Biochemist: The target is an HPt domain-containing protein from Campylobacterota, possibly just one domain of it, and the binder is a nanobody. Both are numbered sequentially along the chain, with no antibody numbering scheme.

Target: MKKIIRETEAIAYEHLKAFGFPEEQITPLVDRAKKDLQANLTKLEILLHEDTISIDEINNVLHALKGLLFNLGNHALAEKLNEIRSHLESDVALKEISQILFDET

Starting nanobody: QVQLVESGGGLVQAGGSLRLSCAASGRTVSDYDMGWFRQAPGKEREFVAAISRIEGRLYYADSVKGRFTISRDNAKNTVYLQMNSLKPEDTAVYYCAASTTYLRISAESNYDYWGQGTQVTVSS

Here is the predicted structure of the unmutated complex.
Amino acid sequence: MKKIIRETEAIAYEHLKAFGFPEEQITPLVDRAKKDLQANLTKLEILLHEDTISIDEINNVLHALKGLLFNLGNHALAEKLNEIRSHLESDVALKEISQILFDET
Amino acid sequence: QVQLVESGGGLVQAGGSLRLSCAASGRTVSDYDMGWFRQAPGKEREFVAAISRIEGRLYYADSVKGRFTISRDNAKNTVYLQMNSLKPEDTAVYYCAASTTYLRISAESNYDYWGQGTQVTVSS
Repeated sequence: MKKIIRETEAIAYEHLKAFGFPEEQITPLVDRAKKDLQANLTKLEILLHEDTISIDEINNVLHALKGLLFNLGNHALAEKLNEIRSHLESDVALKEISQILFDET
Repeated sequence: QVQLVESGGGLVQAGGSLRLSCAASGRTVSDYDMGWFRQAPGKEREFVAAISRIEGRLYYADSVKGRFTISRDNAKNTVYLQMNSLKPEDTAVYYCAASTTYLRISAESNYDYWGQGTQVTVSS
């Protein structure tokens, strides 16, 4: 499981507990969200690996990721992705996305 | 940082097979997009094959599809290129490379770590 998913999972548990969700409801919600994060990250990897990278499709995936992260309480990463979306047409921005989302160190 | 050493090159007749190995040290091969590139005399280095880090997706240049197979053995920390049905046009120095950028897997500019290369010569 990707580092970013593990970090978001930890944030999401505290976020939902703070809202008063019972423990038995938190686990299924977080498990579904992890699957959605994984699916969107996989789509992003495929798009980034193509010889011609579609900025429009990247932006759509980043929008979905931002929404998922925000709803799980990972506001810092959600805002960072949103900031990068304004500069997507450069290789610098694309490399920044890959480092933030896929670096396992 | 990862160090990469290619081996398995040599002289082979057209129609023959070779298996190239790329042994890695310092870091685990599964942490990288791993690629094979080749350079024939007087030509630019070109993409041959790659295996992605995240799901192990396989990528091949059109000129080698159906003849070459890339694979990864995490226990041996090694990436392989099985080359079948070799042609004289496959004659080149073959390079193993690793990337952490996750961008355009066939573009050599996105690969940060390179081996020294191994010569493959296919005689007609």

Where does the nanobody sit?

Structural biologist: On a mostly helical surface that includes target residues T42, E45, I46, L48 and H49, along with D91, L94, K95, S98 and F102. Target loops add K2, D51 and I53. Every structure and binding change here is a computational prediction, not an observation.

Biochemist: With the starting nanobody as the baseline, does the CDR3 mutation I105→V reduce affinity for the target?

Structural biologist: Yes, predicted affinity falls sharply. Binder I105 rests against target H49, and their backbones share a hydrogen bond. The valine candidate has no reliable docked structure, so I can only infer that the fit against H49 depends on isoleucine's exact shape.

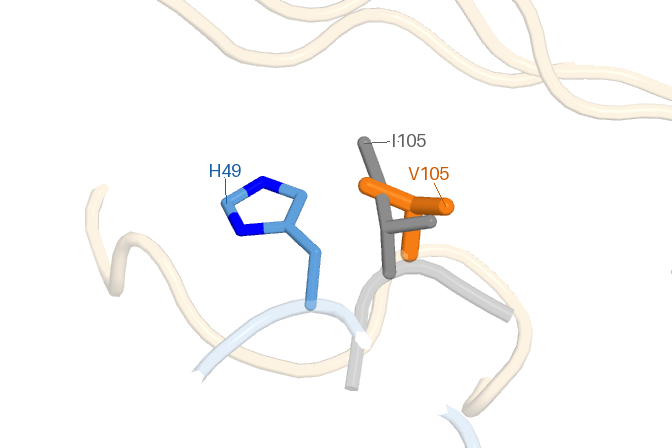
I105→V beside target H49, with the old side chain in gray, the new one in orange and target residues in blue. Only one of the repeated predictions is pictured each time, with dashes for its possible hydrogen bonds; the text follows the consensus of the predictions, so the two can differ.

Biochemist: If S52→R goes into CDR2, is the complex more or less stable?

Structural biologist: Much less stable, by the prediction. Binder S52 only grazes target E45 and H49. Arginine might seem a good partner for the glutamate, but no convincing complex emerges. Perhaps there is too little room for such a long side chain.

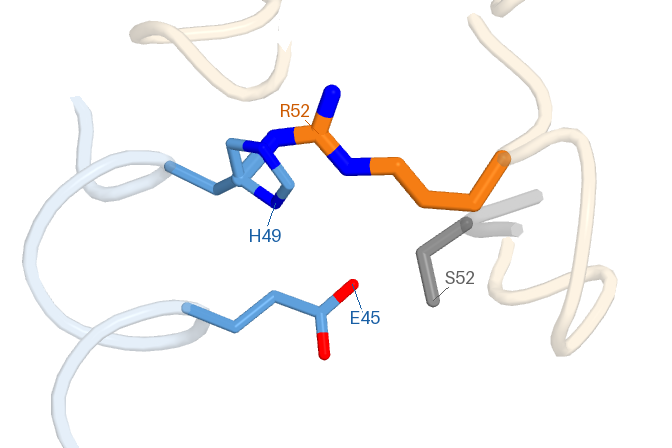
S52→R with target E45 and H49.

Biochemist: Can I order L103→T, in CDR3, without worrying about losing binding?

Structural biologist: No, binding is expected to drop steeply. Binder L103 nestles against target L48, L94 and K95, where the leucines and the lysine's carbon chain offer a greasy surface. Threonine is shorter and more polar, so it probably covers that patch poorly, though its placement is too uncertain to tell.

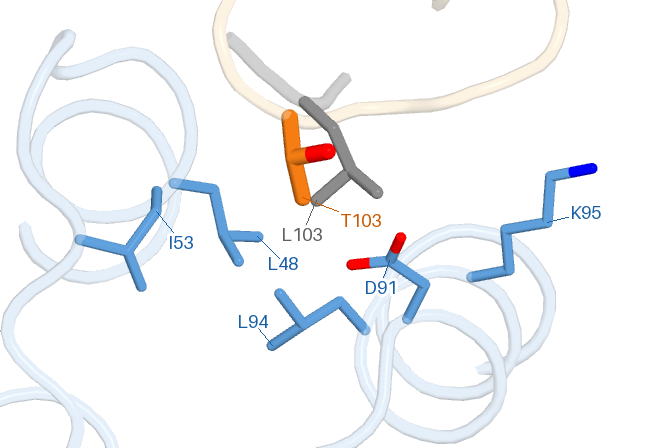
L103→T among target L48, I53, D91, L94 and K95.

Biochemist: My colleague thinks the CDR3 mutation R104→K binds more poorly than the baseline. Is that true?

Structural biologist: The prediction backs your colleague, by a wide margin. Binder R104 lies against target D51 and I53, forms a salt bridge with D91 and makes a backbone hydrogen bond with L48. Lysine keeps the charge, yet yields no dependable binding mode. That suggests arginine's reach and flat guanidinium group matter too.

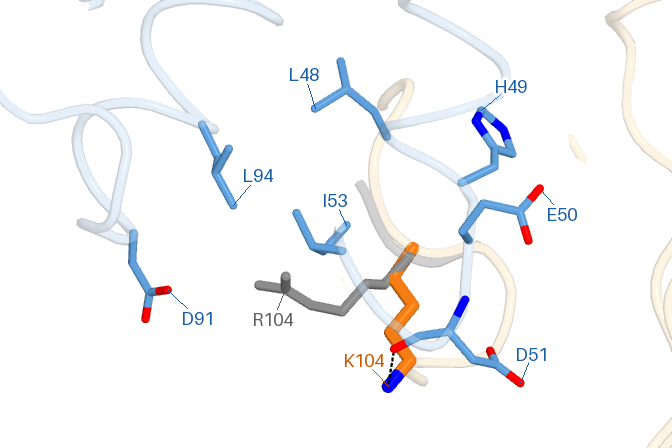
R104→K with target L48, H49, E50, D51, I53, D91 and L94.

Biochemist: Does I54→S, in CDR2, lose or gain affinity relative to the baseline?

Structural biologist: It gains predicted affinity and becomes the baseline. Binder I54 presses against target K2, E45 and F102, whereas serine hydrogen-bonds to K2 and E45. A small hydroxyl plausibly suits those charged neighbours better than a hydrocarbon does.

The surroundings shift as well. Binder R57 gains a salt bridge with target E45, and binder Y102 settles against that same glutamate. Binder T101 loses its backbone hydrogen bond to target S98, and binder L103 loses contact with target L48. I can't assign the gain to any single interaction.

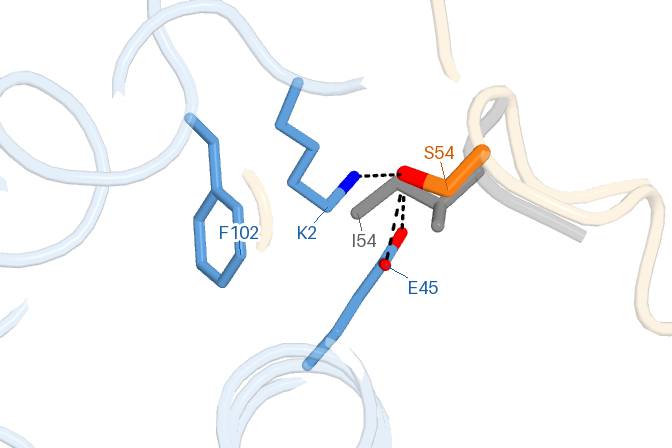
I54→S with target K2, E45 and F102.

Biochemist: On top of S54, does N110→S in CDR3 reduce affinity?

Structural biologist: No, modelled affinity rises, so the baseline now carries both S54 and S110. Binder N110 only brushes target K95, and serine makes no persistent contact with the target. The salt bridge between binder R57 and target E45 also disappears. These contacts don't explain the improvement.

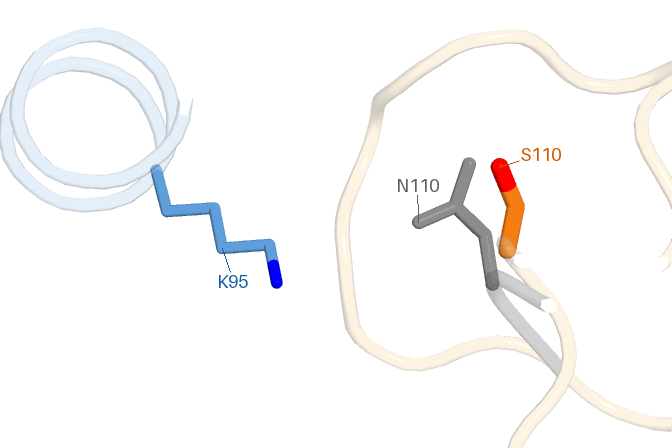
N110→S near target K95.

Biochemist: With R104→Y in the binder, is the complex more or less stable?

Structural biologist: It is predicted to be far less stable. Tyrosine preserves the backbone hydrogen bond with target L48 and still lies against D51 and I53. However, it gives up the salt bridge to D91 and a hydrogen bond that arginine makes to the D51 backbone in this baseline. Binder S54 also lets go of target K2. Taken with lysine, this suggests the site needs arginine's combination of charge and hydrogen-bonding geometry.

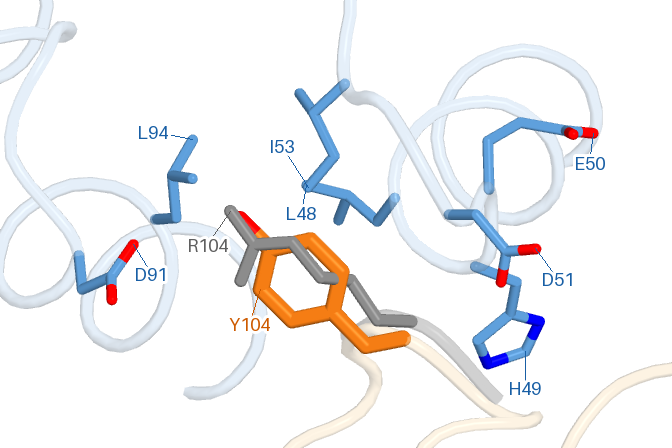
R104→Y with target L48, H49, E50, D51, I53, D91 and L94.

Biochemist: Is Y102→I, in CDR3, safe to order if I want to keep binding?

Structural biologist: No, binding is expected to drop. Binder Y102 lies against target S98 and F102 and hydrogen-bonds to the backbone of that phenylalanine. Isoleucine touches target E45, L48, H49 and F102, and its backbone bonds to S98, but the bond to F102 is gone. Touching more residues apparently doesn't replace the fit of tyrosine's ring and hydroxyl.

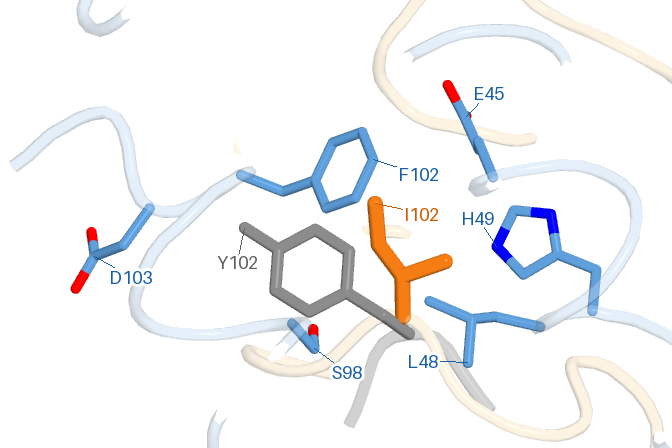
Y102→I with target E45, L48, H49, S98, F102 and D103.

Biochemist: My colleague suspects that D33→N, in CDR1, weakens binding. What is your view?

Structural biologist: Predicted binding is comparable, and the baseline keeps D33. That aspartate hydrogen-bonds to target H49 but sits near the like charge of target E45. Asparagine removes the repulsion while barely reaching H49. The hydrogen bonds from binder S54 to target K2 and from binder Y102 to target F102 also vanish. Relief and losses may cancel, or these interactions may each be modest.

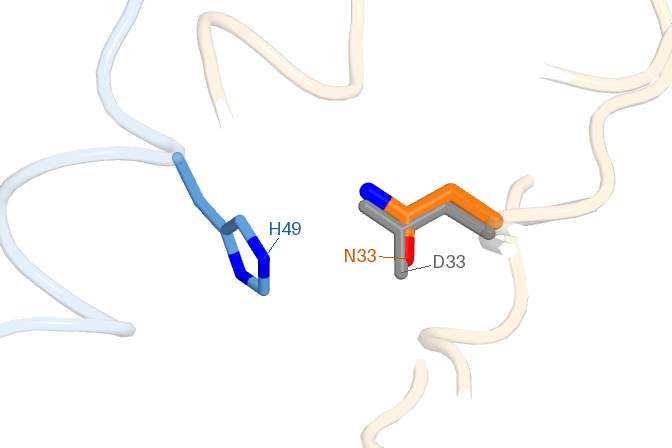
D33→N beside target H49.

Biochemist: Is L103→R a loss or a gain in affinity?

Structural biologist: A large predicted loss. In this baseline, binder L103 fits among target L48, I53, D91, L94 and K95. Arginine trades that packing for a salt bridge with D91, while binder R104 loses its own bridge to the same aspartate. Binder Y102 also loses its bond to the target F102 backbone. The new charge seems to compete for an existing partner while leaving the hydrophobic patch poorly covered.

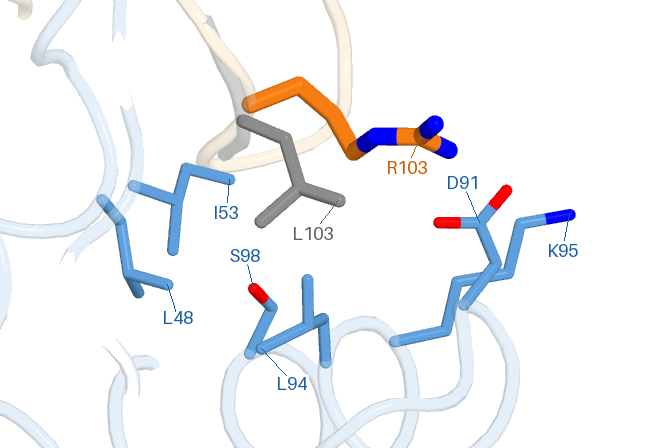
L103→R among target L48, I53, D91, L94, K95 and S98.

Biochemist: Does S106→I, in CDR3, lower affinity?

Structural biologist: Yes, computed affinity decreases. Binder S106 hydrogen-bonds to target D51, whereas isoleucine merely leans on it. A hydrocarbon can't donate a hydrogen bond to a carboxylate, which probably accounts for the loss.

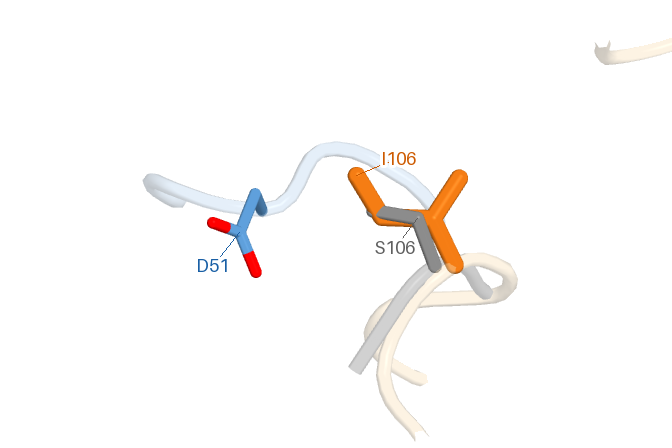
S106→I beside target D51.

Biochemist: Would I105→L make the complex more or less stable?

Structural biologist: Far less stable in the model. The baseline has isoleucine against target H49 with their backbones bonded, but the leucine candidate finds no trustworthy arrangement. Valine keeps isoleucine's branching and leucine keeps its size, and neither substitutes. I infer that this position needs both features.

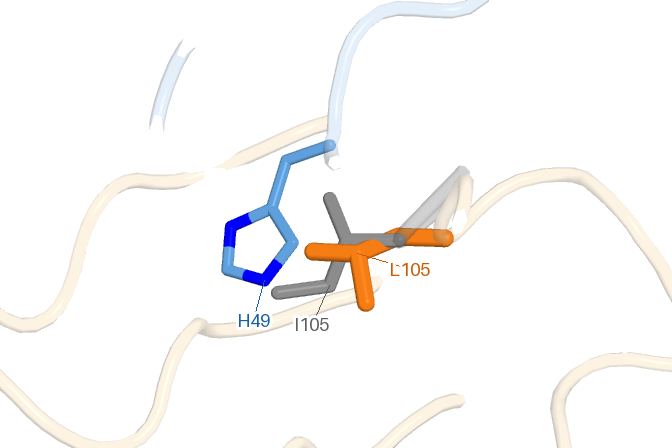
I105→L beside target H49.

Biochemist: Can I order Y102→L and count on keeping binding?

Structural biologist: No, the prediction is a severe drop. Leucine touches target E45, H49, S98 and F102 but lacks tyrosine's hydrogen bond to the F102 backbone. Binder T101 regains its backbone bond to target S98, while binder R104 loses its bond to the target D51 backbone. Again, an aliphatic side chain seems a poor replacement for tyrosine, though the contacts don't clearly explain why leucine fares worse than isoleucine.

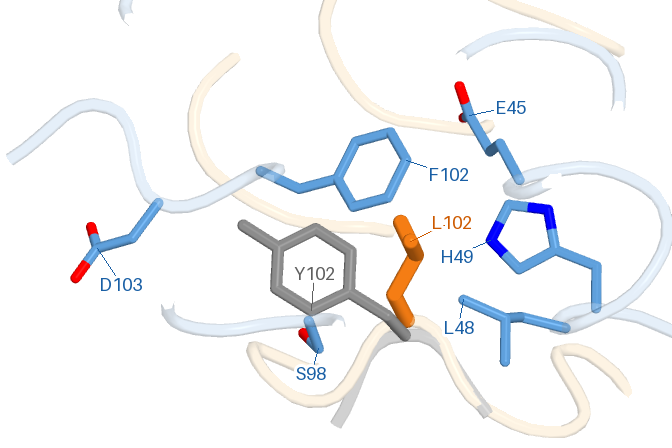
Y102→L with target E45, L48, H49, S98, F102 and D103.

Biochemist: Is my colleague right that L103→N binds more poorly than the baseline?

Structural biologist: Yes, much more poorly, according to the prediction. Leucine fills the patch around target L48, I53 and L94, while the asparagine candidate can't be placed with confidence. Asparagine is close to leucine in size but polar. Alongside threonine and arginine, it points to a need for hydrophobic character here.

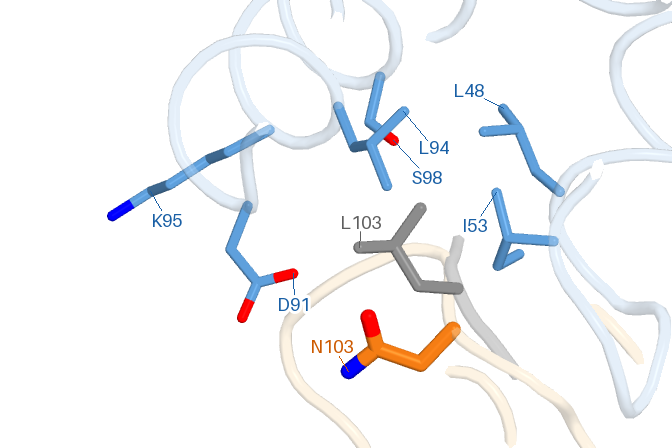
L103→N among target L48, I53, D91, L94, K95 and S98.

Biochemist: Which way does affinity move with Y102→H?

Structural biologist: Predicted affinity goes down. Histidine keeps an aromatic ring against target F102, contacts E45 and hydrogen-bonds to both E45 and S98. It lacks tyrosine's bond to the F102 backbone, perhaps because it is shorter. A ring with other polar partners doesn't seem to be enough.

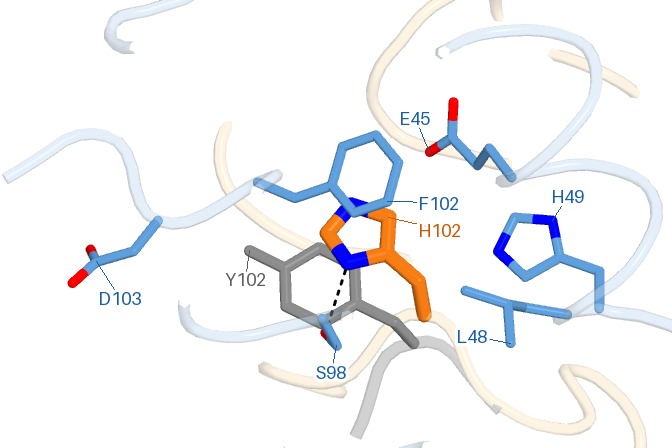
Y102→H with target E45, L48, H49, S98, F102 and D103.

Biochemist: Does Y102→D reduce affinity?

Structural biologist: Yes, the computed decrease is large. Tyrosine's contacts with target S98 and F102 have no clear counterpart, because the aspartate candidate gives no credible bound structure. Aspartate lacks the ring and the reach, and its charge may also be unwelcome near target E45 and D103.

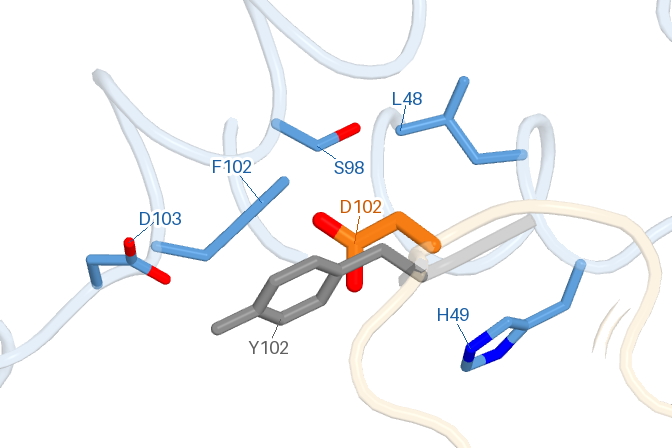
Y102→D, laid onto the earlier design's pose, with target L48, H49, S98, F102 and D103.

Biochemist: Which design is best overall?

Structural biologist: The one carrying I54→S and N110→S. It is predicted to bind far better than the starting nanobody, although confidence in its interface is only moderate.

Final nanobody: QVQLVESGGGLVQAGGSLRLSCAASGRTVSDYDMGWFRQAPGKEREFVAAISRSEGRLYYADSVKGRFTISRDNAKNTVYLQMNSLKPEDTAVYYCAASTTYLRISAESSYDYWGQGTQVTVSS

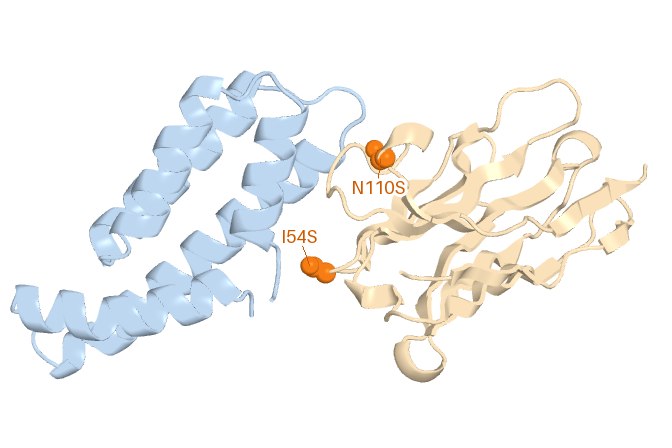
The whole final complex, with the target in pale blue, the binder in pale orange and the side chains that differ from the start as orange spheres.

Biochemist: So what does this target want from a binder?

Structural biologist: The predictions favor an intact CDR3 core. Binder position 102 does best with tyrosine, lying against target S98 and F102 with its hydroxyl reaching the backbone. Position 103 needs a hydrophobic side chain, here leucine, for the patch around target L48, I53 and L94. Position 104 favors arginine, bridging to target D91, and position 105 favors isoleucine against target H49. The backbones of 104 and 105 also bond to those of target L48 and H49. At 106, a small hydrogen-bond donor suits target D51.

Around that core, binder E55, R57 and Y59 contact target T42, I46 and H49 respectively, though their importance is untested. Serine is favored at binder 54, beside target K2 and E45, and at 110 for reasons that remain unclear. Position 33 accepts aspartate or asparagine.

The predictions argue against arginine at binder 52, polar or charged residues at 103, and a hydrophobic one at 106. They also warn against seemingly conservative swaps in the core, where even lysine for arginine, or valine or leucine for isoleucine, carries a large predicted cost.